Researcher: The target is a DUF7793 domain-containing protein from Flavobacteriaceae.

Target sequence: MKKSFENSYATYSLVNNILCVSYKKGQLITLPAAKKIVSDRLRLQDHISLPVLCNISDFQYANYAARNYLAHTGSLLTQAVAIVCADIEQQSMSTYFIDVCVPSVPTRVFLDEPSAFQFLHNYKKVRL

Starting minibinder: SEEDYKELLKISKEEAKENGLTKKEQDYLYLSGKQLIKDYGFSLPETIKAVKQDVKDILESKKRKQ

Predicted complex (target, then binder):
Amino acid sequence: MKKSFENSYATYSLVNNILCVSYKKGQLITLPAAKKIVSDRLRLQDHISLPVLCNISDFQYANYAARNYLAHTGSLLTQAVAIVCADIEQQSMSTYFIDVCVPSVPTRVFLDEPSAFQFLHNYKKVRL
Amino acid sequence: SEEDYKELLKISKEEAKENGLTKKEQDYLYLSGKQLIKDYGFSLPETIKAVKQDVKDILESKKRKQ
């Protein structure tokens, strides 16, 4: 399946109808970057609403404007979001992000991908 | 440094008090600024500037929600 893409900020891959977005290290994510991240996600989704796994293990900084955009307008065509963190500090920061920005879709924080996929599985649509 | 983290905490509390931010917003500002110093090597002045911009953006977001 050719459902993978990469830009300056992230890599995107479709894994079993879950869209995985892995943030690249060393970027300061401001509003223009957040808009690019979302724009490229939407192009890859081709009008298909999907659950999204956001892997921030490589650590990305995003200012408030970027985070707030991702939580609201940037949640277009997402059914739910799982945030995968590498450590407790990232988990704590992601929890404060949820509390402060109040995302528009079900959003939860995890320390491992298997748990995140399990959560997102509940939001997949099964045609069969 | 420890001195920078202490000053960042002080600034985060002052900004929250002056702008009517919640405790969660105050904690967000501190942790966000600590990331900049610890992981990106920002100076304290650079970090304070980023924190103040985030405060402005938080207030702007609250104004839209009215």

Modeller: Every structure and outcome here comes from computation, with no binding measured.

Researcher: What do the binder swaps Leu31→Gly in helix 2 and Ile58→Val in helix 3 do?

Modeller: Computed binding goes down sharply from the starting design, our baseline. Leu31 rests against target Tyr96, whereas glycine only grazes target Met93. Val58 keeps isoleucine's contact with target Tyr64. The binder also loses Lys24's salt bridge to target Asp99 and Asp27's hydrogen bond to target Tyr96. Removing leucine may loosen this stretch, though neither swap is isolated.

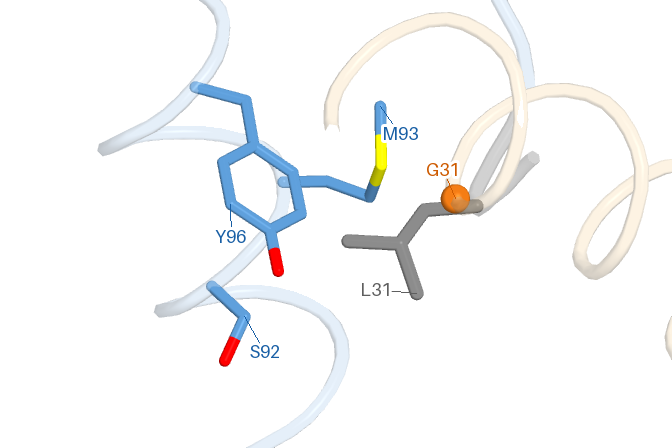
Leu31→Gly near target Ser92, Met93 and Tyr96, with the old side chain gray, the new one orange and target residues blue. Throughout, dashed lines are the polar contacts of just the one model drawn; only those that persist from model to model count as bonds in the text.

Researcher: How about Tyr28→Ile with Ser32→Gly, both in helix 2?

Modeller: Predicted affinity is far lower, and the binder has no reliable placement. In the baseline, Tyr28 touches target Tyr64, Arg67, Met93, Tyr96 and Val100 and hydrogen-bonds to that arginine, while Ser32 hydrogen-bonds to target Tyr61. Both hydroxyls disappear, and isoleucine probably cannot span the surface the ring covers.

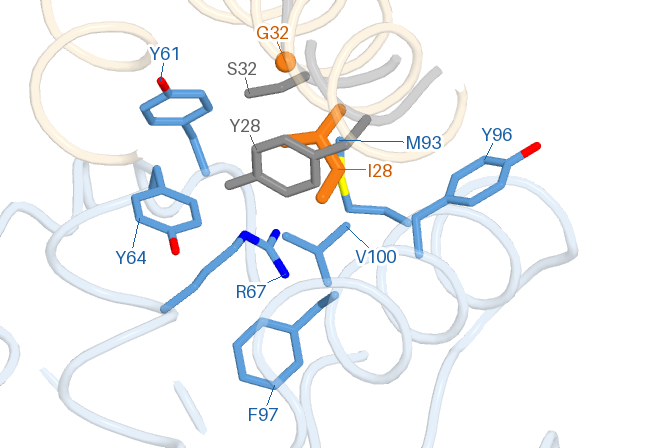
Tyr28→Ile and Ser32→Gly beside target Tyr61, Tyr64, Arg67 and Tyr96.

Researcher: And Ser32→Thr with Gln35→His, along the same helix?

Modeller: Computed binding falls a long way. Ser32 bonds to target Tyr61 and Gln35 lies against target Phe59, but the new complex is too uncertain to assign contacts. Threonine retains a hydroxyl, so that group alone does not rescue this pair.

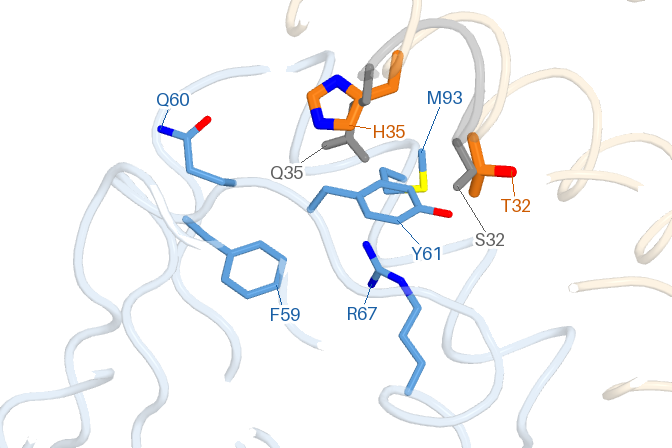
Ser32→Thr and Gln35→His near target Phe59, Gln60 and Tyr61.

Researcher: What happens with Asp27→Asn in helix 2, plus Ile58→Gln?

Modeller: This round gives much lower predicted affinity. Asn27 gives up aspartate's hydrogen bond to target Tyr96 and just brushes target Ser92. Gln58 still meets target Tyr64, reaches Val100 and hydrogen-bonds to Tyr96. Despite some gains elsewhere, binder Lys24, Glu25 and Tyr28 lose their packing against target Asp99, Val100 and Tyr64, respectively. The new contacts may come at the cost of how helix 2 sits.

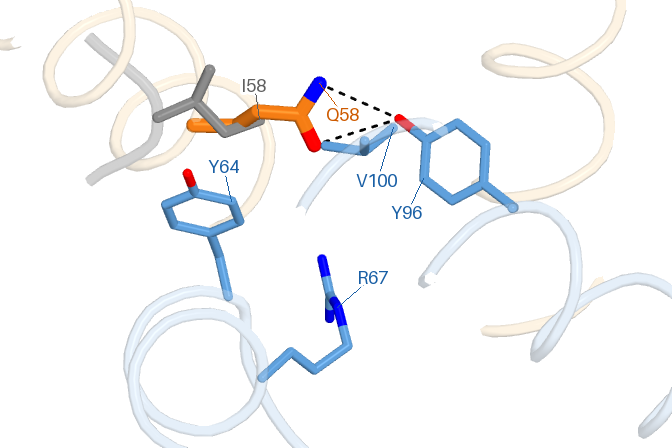
Ile58→Gln among target Tyr64, Arg67, Tyr96 and Val100.

Researcher: What about Asp39→Tyr in helix 2 and Asp54→Ile in helix 3?

Modeller: Computed binding drops steeply, leaving no trustworthy bound arrangement. Baseline Asp39 contacts target Phe59, while Asp54 leans on target Tyr64 and hydrogen-bonds to its backbone. Isoleucine's side chain cannot make that bond, a plausible cost, although the bulky tyrosine could also contribute.

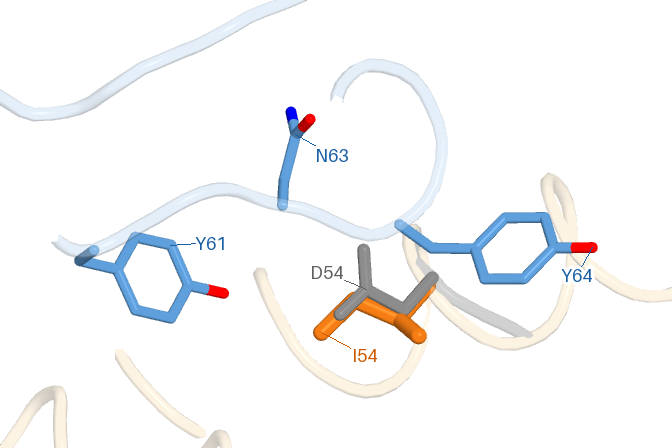
Asp54→Ile laid onto the earlier design's pose, near target Tyr61, Asn63 and Tyr64.

Researcher: How does Leu36→Asp in helix 2 fare with Asp54→Arg?

Modeller: Predicted affinity ends up far lower. The original Leu36 nestles against target Tyr61, and Asp54 bonds to the backbone of target Tyr64. The variant cannot be placed with confidence. Burying a charge against an aromatic ring is probably costly, and arginine cannot replace aspartate as a hydrogen-bond acceptor.

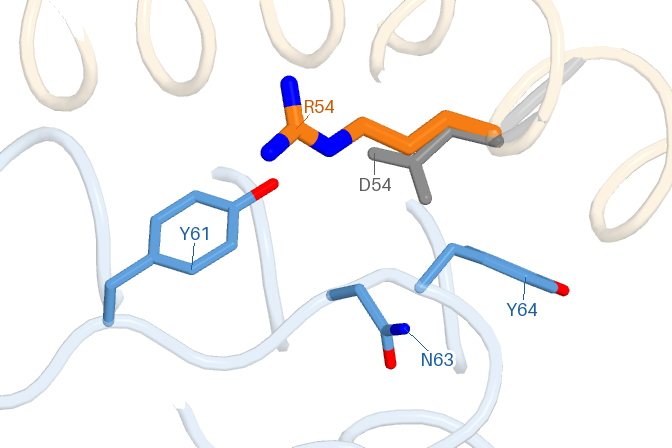
Asp54→Arg overlaid on the earlier design's pose, with target Tyr61, Asn63 and Tyr64.

Researcher: What comes of Gln35→Trp with Ile58→Leu?

Modeller: Computed binding goes down. Trp35 trades glutamine's contact with target Phe59 for target Gln60, Glu89, Gln90 and Met93, and Leu58 stays against target Tyr64. Binder Tyr28 loses its hydrogen bond to target Arg67, and binder Tyr40 leaves target Gly26. The large ring reaches more residues, but perhaps disturbs its neighbours' fit.

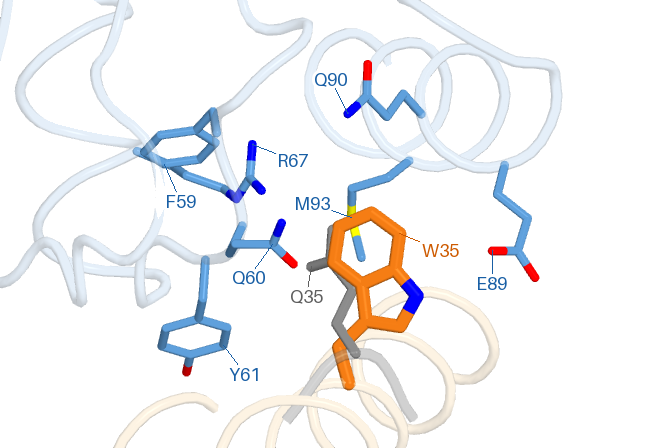
Gln35→Trp with target Phe59, Gln60, Glu89, Gln90 and Met93.

Researcher: And Tyr28→Asn together with Ile58→Ser?

Modeller: Predicted affinity is much lower, with the docking left unresolved. Both original residues touch target Tyr64, and Tyr28 extends across to target Met93, Tyr96 and Val100. Small polar replacements would probably leave this largely hydrophobic surface poorly covered.

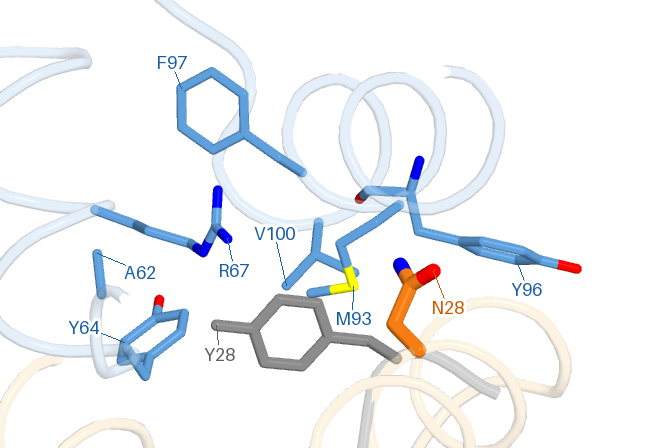
Tyr28→Asn placed on the earlier design's pose, near target Tyr64, Met93, Tyr96 and Val100.

Researcher: What does Phe42→Thr, in the binder's loop, do alongside Ile58→Tyr?

Modeller: It sends computed binding far down. Phe42 sits against target Leu28, whereas threonine finds no lasting partner. Tyr58 retains target Tyr64 and adds Val100, but binder Glu25 loses that valine, and binder Ser32 loses its bond to target Tyr61. Lost hydrophobic cover at the loop or crowding by tyrosine could be responsible.

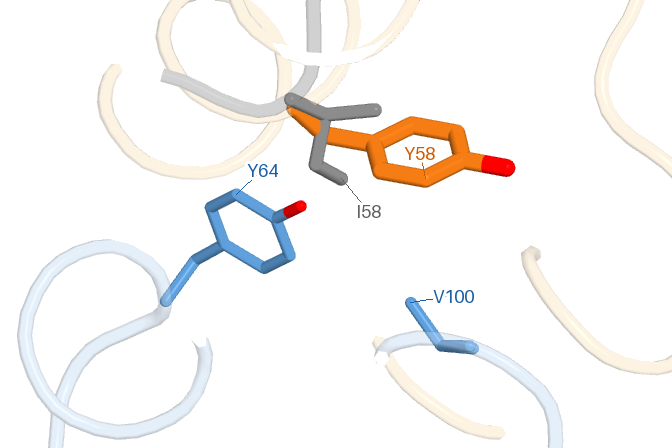
Ile58→Tyr beside target Tyr64 and Val100.

Researcher: How about Leu31→Ala with Asp54→Glu?

Modeller: Predicted affinity comes out far lower, and no dependable complex emerges. Alanine has little of leucine's reach toward target Tyr96. Glutamate keeps aspartate's charge, but its extra carbon may misalign the hydrogen bond to the backbone of target Tyr64.

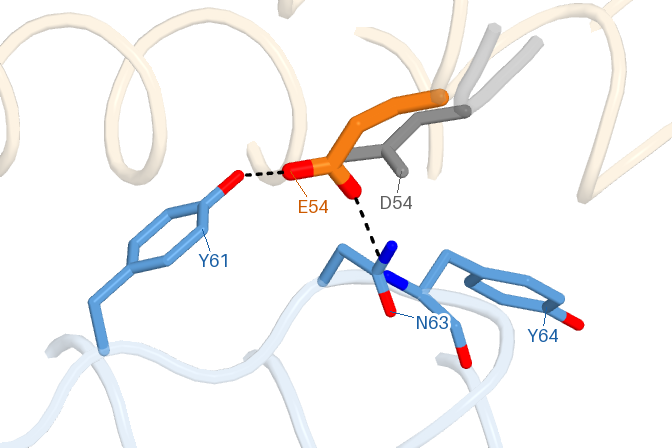
Asp54→Glu near target Tyr61, Asn63 and Tyr64.

Researcher: What if Asp54→Glu comes with Lys24→Arg, in helix 2?

Modeller: Computed binding again goes down heavily. Lys24 normally pairs with target Asp99, and Asp54 with the backbone of target Tyr64, but the replacements' contacts are uncertain. Both charges are preserved, which suggests that geometry matters. Glutamate is the shared suspect in these two rounds, though it never appears alone.

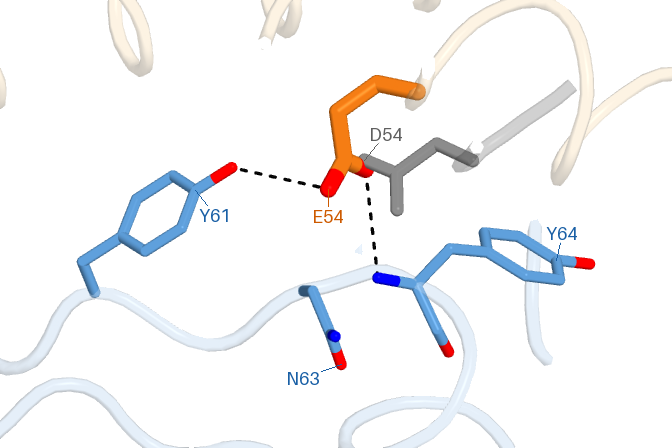
Asp54→Glu shown against target Tyr61, Asn63 and Tyr64.

Researcher: What follows from Tyr28→Val plus Ser61→Leu in helix 3?

Modeller: Much lower predicted affinity, without a convincing placement. Valine is probably too short to fill Tyr28's space between target Tyr64 and Tyr96. Binder Ser61 touches and hydrogen-bonds to target Tyr64, and leucine's side chain cannot supply that bond.

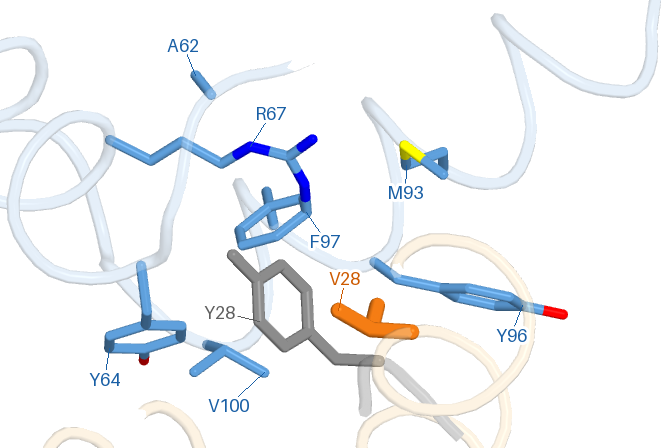
Tyr28→Val among target Tyr64, Arg67, Met93 and Tyr96.

Researcher: And Asp54→Asn with Ile58→Val?

Modeller: Computed binding declines sharply. Both original side chains meet target Tyr64, while the new ones cannot be located reliably. Asparagine resembles aspartate in size but lacks its charge, so it may hold the target backbone more weakly. Valine may also thin the neighbouring packing.

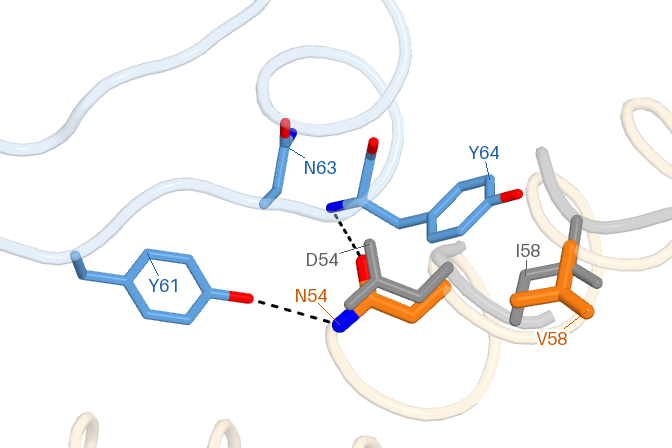
Asp54→Asn and Ile58→Val near target Tyr61, Asn63 and Tyr64.

Researcher: How do Asp27→Gly and Asp39→Asn fare?

Modeller: Computed binding goes up, and both swaps enter the baseline. Gly27 only skims target Tyr96, losing aspartate's hydrogen bond, and position 39 moves from target Phe59 to Gln60. Binder Leu31 gains target Ser92 and Met93, and binder Gln35 also reaches that methionine. Meanwhile, the hydrogen bonds from Tyr28 to target Arg67 and from Ser32 to target Tyr61 disappear, as does Tyr40's contact with target Gly26. Helix 2 may settle closer to the methionine, with packing outweighing the lost bonds, but neither swap can take sole credit.

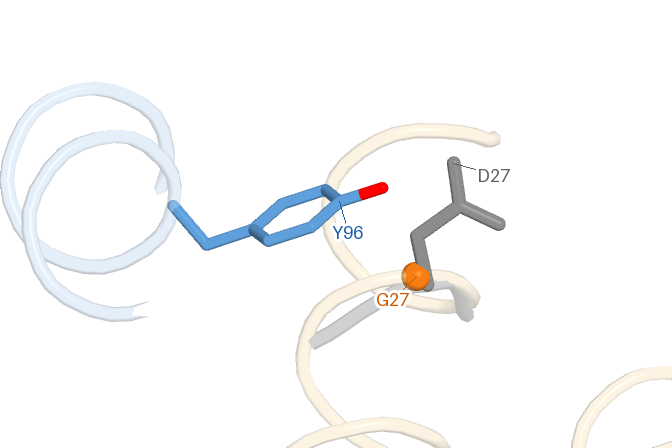
Asp27→Gly beside target Tyr96.

Researcher: From that baseline, what do Ser32→Phe and Gln35→Phe do?

Modeller: Predicted affinity is far lower, and the binding geometry becomes uncertain. Baseline Ser32 lightly touches target Tyr61 and Met93, while Gln35 lies on that methionine. Two rigid rings may be more than this space can hold.

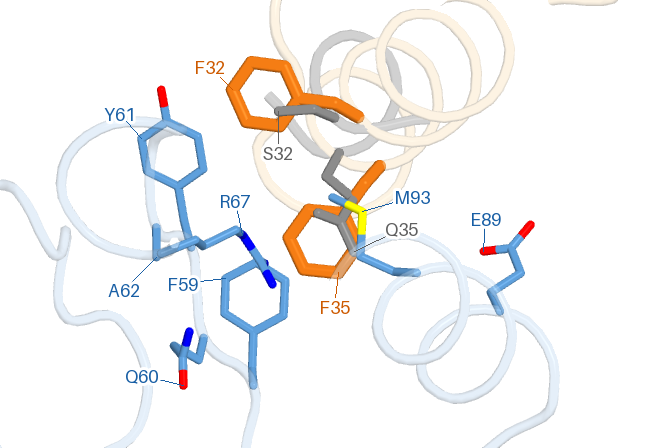
Ser32→Phe and Gln35→Phe near target Phe59, Tyr61, Arg67 and Met93.

Researcher: What about Tyr40→Leu in helix 2 with Glu60→Lys in helix 3?

Modeller: Predicted affinity is higher, so both swaps are kept. Leu40 loses tyrosine's packing and backbone hydrogen bond with target Gln27, but retains target Leu28, Gln60 and Tyr61. Binder Gln35 gains a hydrogen bond to target Arg67, and binder Asn39 now bonds with target Gln60, using each residue's backbone. The smaller leucine may let those neighbours approach. Binder position 60 has no persistent target contact before or after, so contacts do not explain any part it plays.

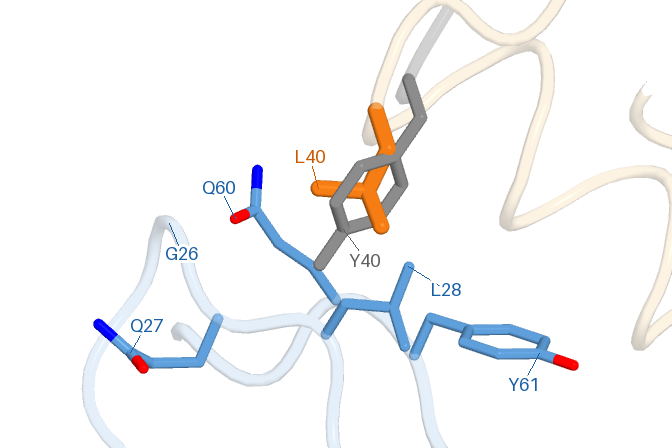
Tyr40→Leu with target Gln27, Leu28, Gln60 and Tyr61.

Researcher: Which design is best overall?

Modeller: The one carrying Asp27→Gly, Asp39→Asn, Tyr40→Leu and Glu60→Lys. Its predicted affinity is far higher than the starting design's, and its interface is modelled with confidence.

Its sequence is: SEEDYKELLKISKEEAKENGLTKKEQGYLYLSGKQLIKNLGFSLPETIKAVKQDVKDILKSKKRKQ

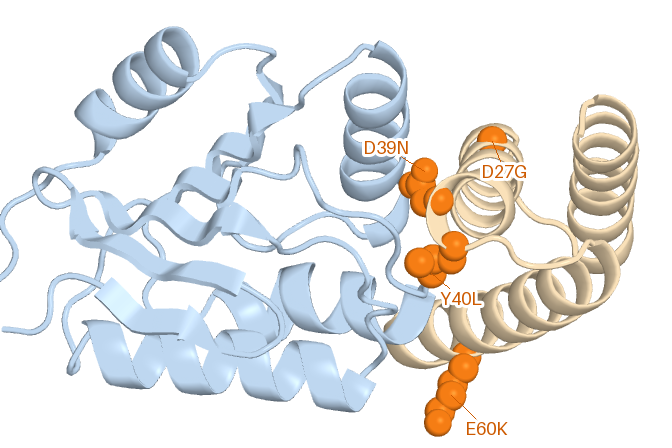
The whole final complex, with the target pale blue, the binder pale orange and side chains that differ from the start as orange spheres.

Researcher: So what does this target want from a binder?

Modeller: The predictions favor hydrophobic packing bordered by well-placed polar groups. Because swaps come in pairs, each position's preference is an inference.

At the centre, they favor a broad aromatic residue, binder Tyr28, spanning target Tyr64, Arg67, Met93, Tyr96 and Val100. Beside it, the binder's hydrophobic Leu31 and small Ser32 meet the same methionine. Binder Leu36, Leu40 and Phe42 supply nonpolar cover for target Tyr61 and Leu28. In helix 3, the binder's short, acidic Asp54 holds the backbone of target Tyr64, with binder Asp57, Ile58 and Ser61 gathered around that residue.

Around this core, the best design uses neutral amides, Gln35 and Asn39, to bond with target Arg67 and Gln60. Its lysines form salt bridges, Lys24 with target Asp99, and Lys34 and Lys38 with target Glu89.

The predictions argue against shrinking binder Tyr28, Leu31 or Phe42, charging position 36, or putting rings at 32 and 35. Every pair that replaces Ser32, Asp54 or Ile58 lowers computed binding, even with a close chemical relative. The starting hydrogen bonds from binder positions 27 and 40, however, appear expendable when nearby packing or bonding improves.